# Reading an antibody's interface with L-threonylcarbamoyladenylate synthase

A phenylalanine sits on a strand of this target, next to an arginine, at a site otherwise made largely of loops rich in positive charge. The target is L-threonylcarbamoyladenylate synthase from Candidatus Saccharibacteria, and the binder is an antibody Fv. Every structure and binding effect here is predicted from computer models, not measured.

Target: MPQLFTSVNNDELINILNGGGIGVLPTDTVYGLVARAADPAVIQKMYDTKKRASQPGTLIASSINDLAKLGLDSNQLSLAAKFWPGQISVVVNADNVATYLKQTRDNLAVRIPDDPSLSRLLAQTGPLMTTSANVPGRPISSTITEAKAYFGDKVDFYVDGGTITNNQPSTIIGLDEHANIIIFRRGAVDIDRLFTK

Starting binder: VH: EVQLQQSGPELVKPGASVKISCKASGYTSTDSDMNWVKQSHGKNLEWIGLIEEIFGQTRYNQKFKGKATLTVDKSSRTAYMELLSLTSEDSAVYYCARPGLEQEDPFVWGAGTTVTVSS VL: DIQMTQTTSSLSASLGDRVTISCRASQDIKGNLHWYQQKPDGTVNLLIFYADYLQSGVPSRFSGSGSGTDYSLTISNLEQEDIATYFCQQVYRDPYTFGGGTKLEIK

The predicted pose of the binder on its target:
């Protein structure tokens, strides 16, 4: 039976994640299905549960240093730092990242969330791989009831953060060799306003 | 509404190559994969491979490596498949298919492109 | 490669019947299975994705079930427009292989 929580600020939740549990929790964008990035078998379990065979999720972390330790390109992370904490994911070169994280890709979308409680969790667990809490092709969960309809007992926990009313995923961008912004997905952040002051 | 418009039928000689197109329109997301499927004699379906719309990265069925080359033109939202060194075994109907991996976009197949290899 | 087997290549049924089409994978595919309908004119439509999710716009008389290696497509209350060939496809591991198809006819 999955364990139920009402906050990401919980030591028992941290213990489940560090022990190899997967589950659903609220982020600063959408409900996400999450797993600890350092655990290859747990990441595979999460991808199987999501039914996500080819496309990796987004890494979230409490710091750039934690992302760099996974093998992500430190120069690109430094350039991306100006967007964080925030709801913008930046695609970073992942040539030196283990295959289990990036699946078929040569890069990964990464983010430092704008959520102090989630950031405190991430400081204790290390980076988490996250995907939206849905089956691909169906709506992203806006409540834990909807997430339970998708995943049932296949996960170890659910964190009920209420109803997420602005259910848009992060904006995804890339940086070219001159640090210019390339927009890959428009989402929670209006990237055009970031180009203007 | 998402639509996949494939190029018209091709009659080609053995040893030639052919490039067929699949133009996507009406979709709201750019982060899906364009798949290509071969149907021989109106029966067997074979997955040829896919190309990621955003990053252009390809994955091929090993059986079709060296036979098929997948590309995408992001500005026109058009995917292409080139078939090389054609033989009679390449005569088939070729479909493109775009999954609705994100919400709001349906899973769509093109109408198919018939390739006939004849001397 | 994961082999997908549809042991029934052809079947015949009456209007209003309940029809079940089976698909078996050579290994556990974790519910990563799609069902397609190909009409006689060659048109292909997705019916069911990830074993049991109904595609938008598909009639509710279509349903999918199964897990592990064994999957089924069910058509309740068969209609004339359901004359087609039905294919399963696994989307778990490359290459994304198809079953051999089951041709459905109305007698």
């Amino acid at each position: 039976m999955p364990q139920l929580f009402t906050s990401v600020n919980n030591d028992e939740l941290i213990n489940i994640l560090n022990g190899g549990g997967i589950g659903v929790l609220p982020t600063d964008t959408v409900y996400g299905l999450v797993a600890r990035a350092a655990d290859p078998a747990v990441i595979q379990k999460m991808y199987d549960t999501k039914k996500r065979a080819s496309q990796p999720g987004t890494l979230i972390a409490s710091s750039i240093n934690d992302l760099a330790k996974l093998g992500l390109d430190s120069n690109q992370l430094s350039l991306a730092a100006k967007f964080w904490p925030g709801q913008i994911s930046v695609v970073v070169n992942a040539d030196n990242v283990a295959t289990y994280l990036k699946q078929t890709r040569d890069n990964l979308a990464v983010r430092i969330p704008d959520d102090p409680s989630l950031s405190r969790l991430l400081a204790q667990t290390g980076p988490l791989m996250t995907t939206s809490a849905n089956v691909p092709g169906r709506p992203i969960s806006s409540t834990i009831t909807e997430a339970k309809a998708y995943f049932g007992d296949k996960v170890d926990f659910y964190v009920d953060g209420g109803t997420i009313t602005n259910n848009q995923p992060s904006t995804i961008i890339g940086l070219d060799e001159h640090a210019n912004i390339i927009i890959f997905r428009r989402g929670a952040v209006d990237i055009d306003r970031l180009f203007t002051k | 509404e998402v639509q996949l418009q494939q190029s018209g039928p091709e009659l080609v000689k053995p040893g030639a190559s052919v490039k067929i197109s699949c133009k996507a329109s009406g979709y709201t997301s750019t982060d899906s994969d364009m798949n290509w499927v071969k149907q021989s004699h109106g029966k067997n379906l074979e997955w040829i491979g896919l190309i990621e719309e955003i990053f252009g990265q390809t994955r091929y069925n090993q059986k079709f490596k060296g036979k098929a080359t997948l590309t995408v033109d992001k500005s026109s939202r058009t995917a292409y498949m080139e078939l090389l060194s054609l033989t009679s075994e390449d005569s088939a109907v070729y479909y493109c298919a775009r999954p609705g991996l994100e919400q709001e976009d349906p899973f769509v197949w093109g109408a198919g492109t018939t390739v006939t290899v004849s001397s | 490669d994961i082999q997908m087997t549809q042991t029934t290549s052809s079947l015949s049924a009456s209007l209003g019947d309940r029809v079940t089409i089976s698909c078996r994978a050579s290994q556990d595919i974790k519910g990563n299975l799609h069902w397609y309908q190909q009409k006689p004119d060659g048109t292909v439509n997705l019916l069911i994705f990830y074993a049991d999710y109904l595609q938008s716009g598909v009639p509710s008389r279509f349903s999918g079930s199964g897990s592990g290696t064994d999957y089924s497509l069910t058509i309740s209350n068969l209609e004339q427009e359901d004359i087609a060939t039905y294919f399963c496809q696994q989307v778990y591991r490359d290459p994304y292989t198809f079953g051999g198809g089951t041709k459905l006819e109305i007698k």

H: and L: mark the binder's heavy and light chains, each numbered sequentially, and unprefixed residues are the target's. Each design makes swaps in the template, the best binder so far, and is compared with it.

## Design 1: Y to K at position L:53

Q: L:Y53, in CDR-L2, rests against V135 and R138. Does lysine here damage the interface?

A: Yes, predicted binding suffers badly, and the template stays. The model cannot place this binder with confidence. Lysine probably fails to replace the ring's packing surface while bringing a positive charge near R138.

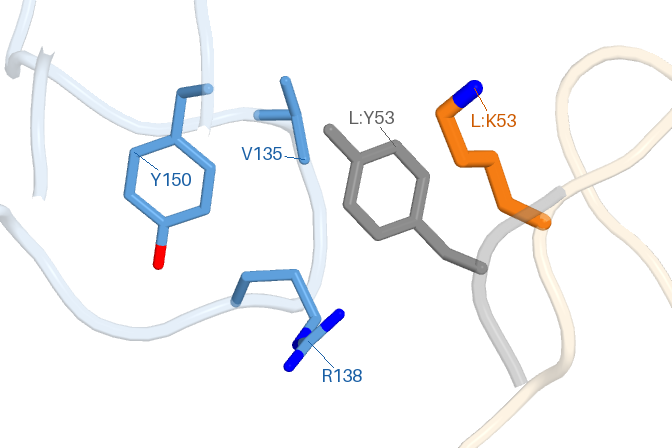
Y to K at position L:53 beside V135, R138 and Y150, with the old side chain gray, the new one orange and target residues blue. The close-ups each come from a single predicted structure, whose polar contacts are dashed; only those that persist from model to model count as bonds in the text.

## Design 2: Q to S at position H:103

Q: H:Q103, in CDR-H3, lies against P139. Does serine improve binding, or is it a liability?

A: It improves predicted binding, and this becomes the template. Serine only grazes G137 and R138, while H:E104 takes over the packing on P139 and L:Y53 leaves R138. The smaller side chain may let the loop settle differently.

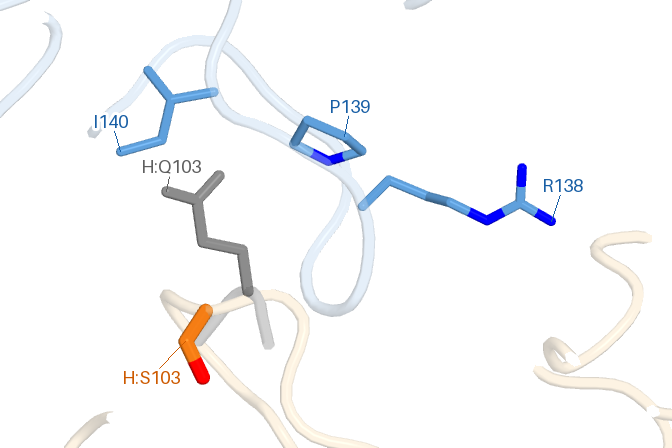
Q to S at position H:103, with R138, P139 and I140.

## Design 3: Q to H at position H:57, P to F at position H:99

Q: H:Q57, in CDR-H2, hydrogen-bonds to the backbones of T104 and D106 and packs against R105. H:P99, in CDR-H3, has no steady contact. Do these swaps weaken or strengthen the grip?

A: They strengthen the modelled grip, and both join the template. Histidine gives up D106 but keeps the other contacts, adding packing and a side-chain hydrogen bond with T104. H:F99 reaches P136, although H:L101 loses its backbone bond to G137. Aromatic rings stack well on proline, but neither swap can be credited separately.

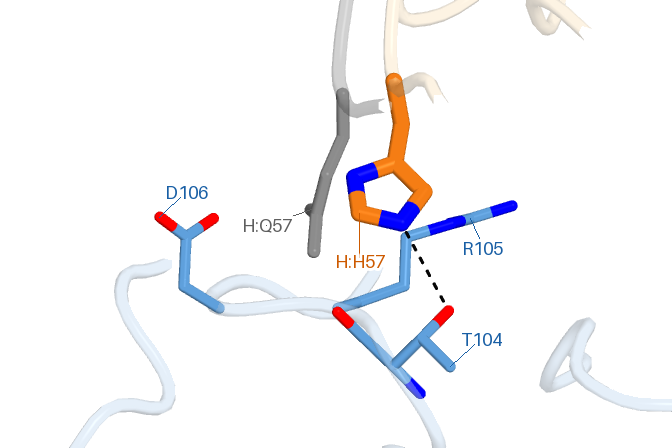
Q to H at position H:57, with T104, R105 and D106.

## Design 4: I to V at position H:54, L to H at position L:54, D to L at position L:94

Q: H:I54, in CDR-H2, packs against F184 and R185. The backbone of L:L54, in CDR-L2, bonds to R138, and L:D94, in CDR-L3, brushes S54. Do these swaps harm the interface?

A: Yes, computed binding falls sharply, so the template stands. Valine touches only F184, L:H54 keeps the backbone bond, and L:L94 has no steady partner. H:H57 also loses its hydrogen bonds to T104. These changes do not single out a culprit.

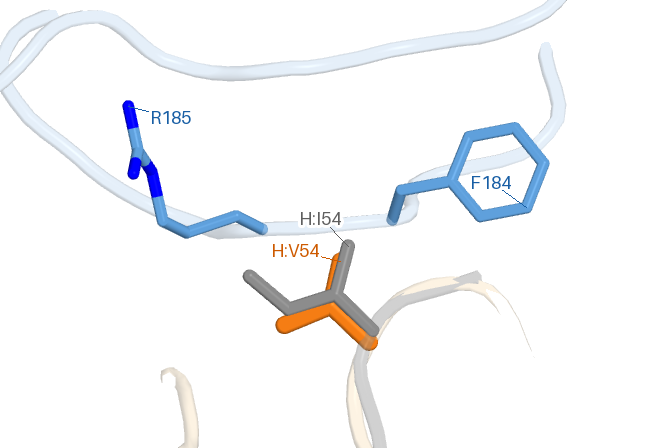
I to V at position H:54, with F184 and R185.

## Design 5: D to G at position H:33, Y to I at position L:96

Q: H:D33, in CDR-H1, hydrogen-bonds to Q55, and L:Y96, in CDR-L3, skims A53. Is this pair an improvement or a liability?

A: It is predicted to be a severe liability and is dropped. Neither new residue holds a contact, and CDR-H2 loses links to R185, I172 and the T104 backbone. The original side chains may help support the neighbouring loops.

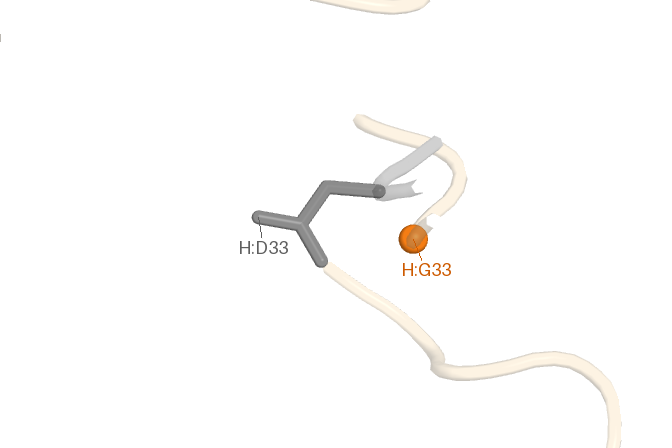
D to G at position H:33, with the old binder overlaid on the new pose and no target residue near enough to draw.

## Design 6: I to V at position H:54

Q: Taken alone, does trimming H:I54, which leans on F184 and R185, loosen or tighten the grip?

A: Neither: the predicted grip is essentially unchanged, and the template keeps isoleucine. Valine reaches both residues, so the extra carbon seems dispensable. CDR-H3 gains backbone bonds to G137 and N134, while framework H:K74 loses its bond to the F184 backbone.

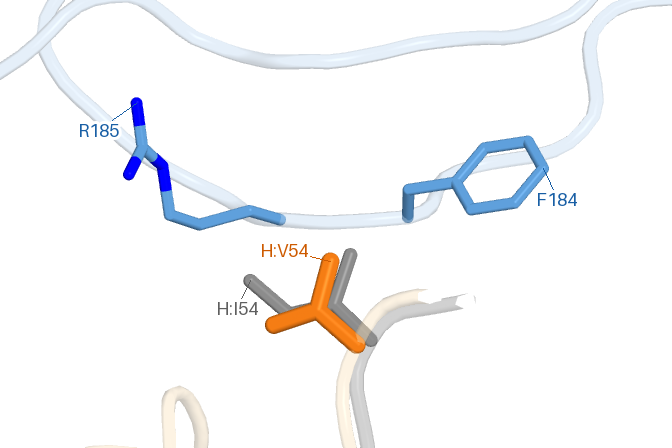
I to V at position H:54, beside F184 and R185.

## Design 7: E to Q at position H:102, E to W at position H:104

Q: In CDR-H3, H:E102 forms salt bridges with R52 and R185, hydrogen-bonds to T131 and packs against S132. H:E104 lies on P139. Do these swaps damage the interface?

A: Yes, binding likely suffers, and the template stays. Glutamine merely brushes G137, and tryptophan finds no steady partner, though H:S103 now meets R138 and P139. Removing the charge between two arginines is a plausible cause, but tryptophan may share the blame.

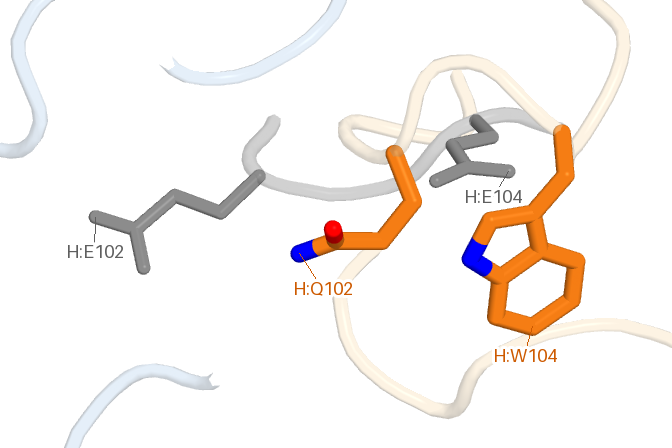
E to Q at position H:102 and E to W at position H:104, with the old binder overlaid on the new pose and no target residue within drawing range.

## Design 8: Y to E at position L:50

Q: L:Y50, in CDR-L2, hydrogen-bonds to the K51 backbone and packs against K51, V135 and P136. Is glutamate a benefit or a liability?

A: It is a predicted liability and is not kept. Glutamate still touches K51 and V135 but loses the hydrogen bond and P136, and L:L54 lets go of R138. Despite the nearby lysine, this spot seems to prefer a ring to a negative charge.

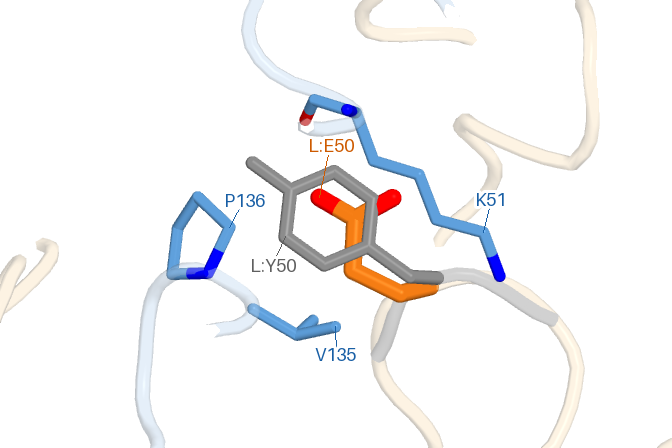
Y to E at position L:50, with K51, V135 and P136.

## Design 9: L to I at position H:101

Q: H:L101, in CDR-H3, packs against Q55. Does isoleucine weaken or strengthen the grip?

A: Neither: the computed grip is about the same, and leucine stays. Isoleucine lightly touches R52, Q55, N134, P136 and G137, suggesting that the side chain's exact branching matters little.

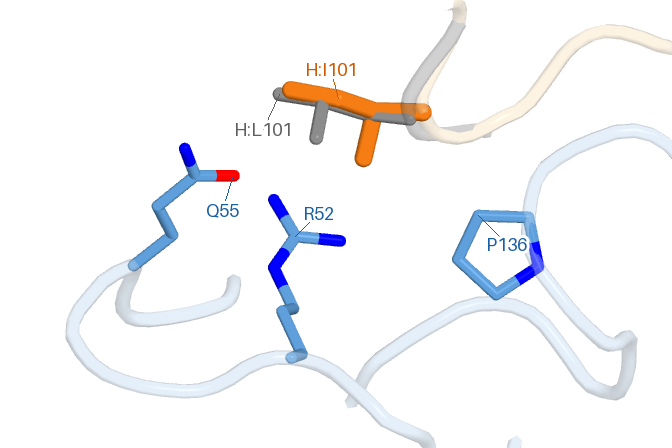
L to I at position H:101, with R52, Q55 and P136.

## Design 10: I to V at position H:54, F to T at position H:107

Q: H:I54 contacts F184 and R185, while H:F107, in CDR-H3, rests on G137. Do these swaps hurt the interface?

A: Yes, predicted binding declines, so the template holds. The pose shifts: threonine has no steady contact, valine keeps only F184, and H:D31 loses its salt bridge to R185, while H:D33 gains one to R105. Since valine alone is neutral, losing the H:107 ring is the likelier cause.

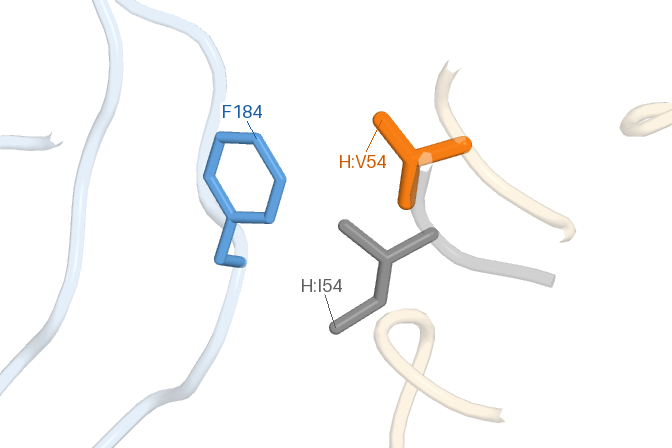
I to V at position H:54 beside F184, with the old binder overlaid on the new pose.

## Design 11: F to Y at position L:49, Y to W at position L:53

Q: Framework L:F49 packs against G137 and R138, and L:Y53 against V135 and R138. Are these larger rings a help or a liability?

A: They are a liability in the model, and neither is kept. L:Y49 trades its packing for a hydrogen bond to R138, and tryptophan adds Y150 to the old contacts. The lost packing may matter, but the contacts do not clearly explain the decline.

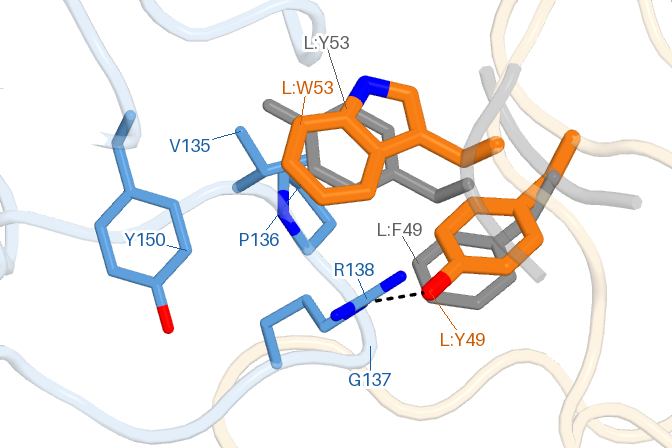
F to Y at position L:49 and Y to W at position L:53, with V135, P136, G137, R138 and Y150.

## Design 12: E to Y at position H:52, Y to E at position L:50, Y to I at position L:53

Q: H:E52, in CDR-H2, forms a salt bridge with R105 and both bonds to and packs against Q55. L:Y50 and L:Y53 together cover K51, V135, P136 and R138. Do these swaps weaken or strengthen the grip?

A: They greatly weaken the predicted grip, and the template stays. H:Y52 retains only packing on Q55, L:E50 only packing on K51 and V135, and L:I53 only V135. Losing the salt bridge and second ring probably compounds the cost already seen with L:E50.

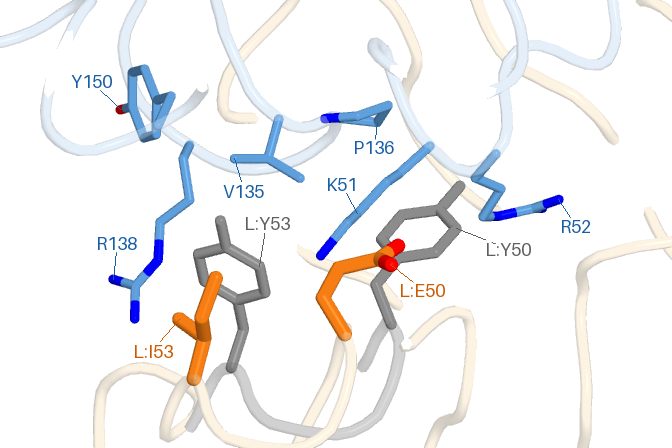
Y to E at position L:50 and Y to I at position L:53, with K51, R52, V135, P136, R138 and Y150.

## Design 13: H to S at position H:57

Q: H:H57 hydrogen-bonds to T104 and packs against T104 and R105. Does serine damage the interface?

A: No, binding likely holds, though the template keeps histidine. Serine only grazes R105, so histidine's contacts appear to add little. This hints that H:F99 drives the gain in design 3.

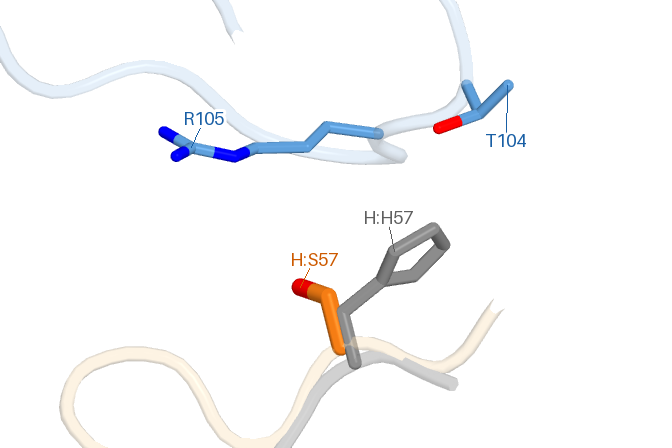
H to S at position H:57, with T104 and R105.

## Design 14: E to N at position H:52, H to Q at position H:57, Y to R at position L:92

Q: H:E52 engages Q55 and R105, H:H57 engages T104 and R105, and L:Y92, in CDR-L3, brushes D48. Is this trio an improvement or a liability?

A: It is a computed liability and is set aside. Arginine gains a salt bridge with D48, and glutamine keeps most of histidine's contacts. Asparagine only packs against Q55. With H:57 apparently tolerant, the lost R105 salt bridge is a reasonable suspect, though untested alone.

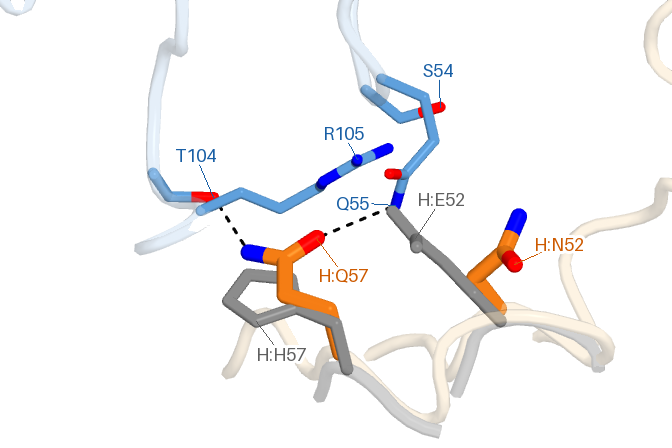
H to Q at position H:57 and E to N at position H:52, with S54, Q55, T104 and R105.

## Design 15: I to V at position H:54, T to P at position H:58, G to E at position L:31

Q: H:I54 sits against F184 and R185. H:T58, in CDR-H2, has no steady contact, and L:G31, in CDR-L1, skims K51. Do these swaps loosen or tighten the grip?

A: They tighten the predicted grip, and all three enter the template. Contacts at these positions hardly change, though the H:L101 backbone gains a bond to N134. Proline may stiffen its loop, and glutamate may suit the positive surroundings, but the contacts leave the gain unexplained.

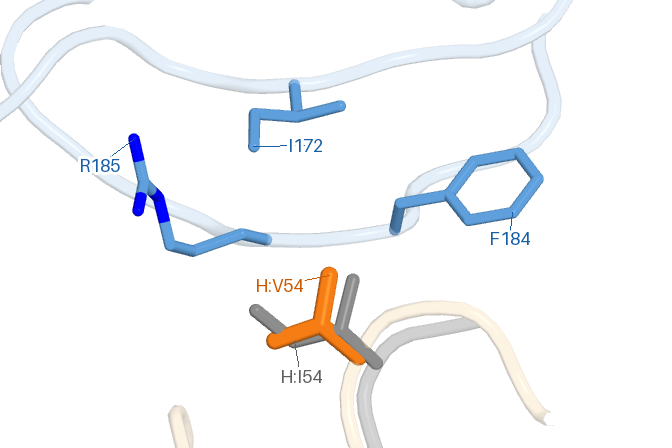
I to V at position H:54, with I172, F184 and R185.

## What this target wants from a binder

Design 15 is the best overall, with a confidently modelled interface and far better predicted binding than the start. It carries H:V54, H:H57, H:P58, H:F99, H:S103 and L:E31.

Final binder: VH: EVQLQQSGPELVKPGASVKISCKASGYTSTDSDMNWVKQSHGKNLEWIGLIEEVFGHPRYNQKFKGKATLTVDKSSRTAYMELLSLTSEDSAVYYCARFGLESEDPFVWGAGTTVTVSS VL: DIQMTQTTSSLSASLGDRVTISCRASQDIKENLHWYQQKPDGTVNLLIFYADYLQSGVPSRFSGSGSGTDYSLTISNLEQEDIATYFCQQVYRDPYTFGGGTKLEIK

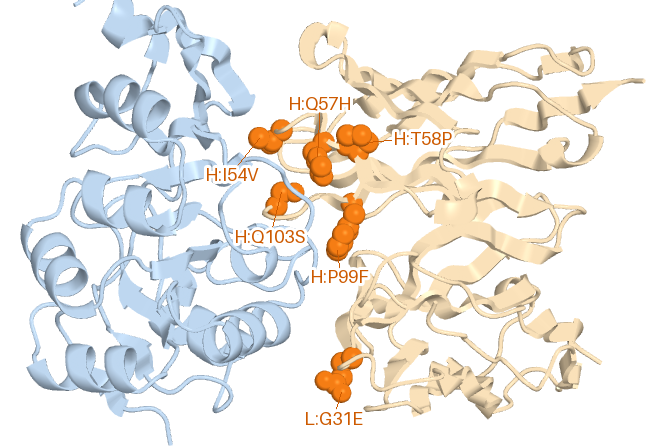
The final complex, with the target pale blue, the binder pale orange and side chains that differ from the start as orange spheres.

The predictions favor aromatic rings along the loop from V135 to R138: tyrosines at L:50 and L:53, and phenylalanines at L:49, H:99 and H:107. They also favor acids facing arginines, with H:E52 at R105, and H:E102 and H:D31 at R185, although none of these acids is tested alone.

Around F184, the modelled interface uses the ring of H:F55 and either valine or isoleucine at H:54. Small serine is preferred to glutamine at H:103, while H:57 accepts histidine or serine and H:101 leucine or isoleucine.

The predictions argue against putting glutamate at L:50 or lysine at L:53, enlarging the L:49 and L:53 rings together, or removing H:D33 and L:Y96 together. They also favor keeping the existing salt bridges, since gaining one elsewhere does not guarantee a better design.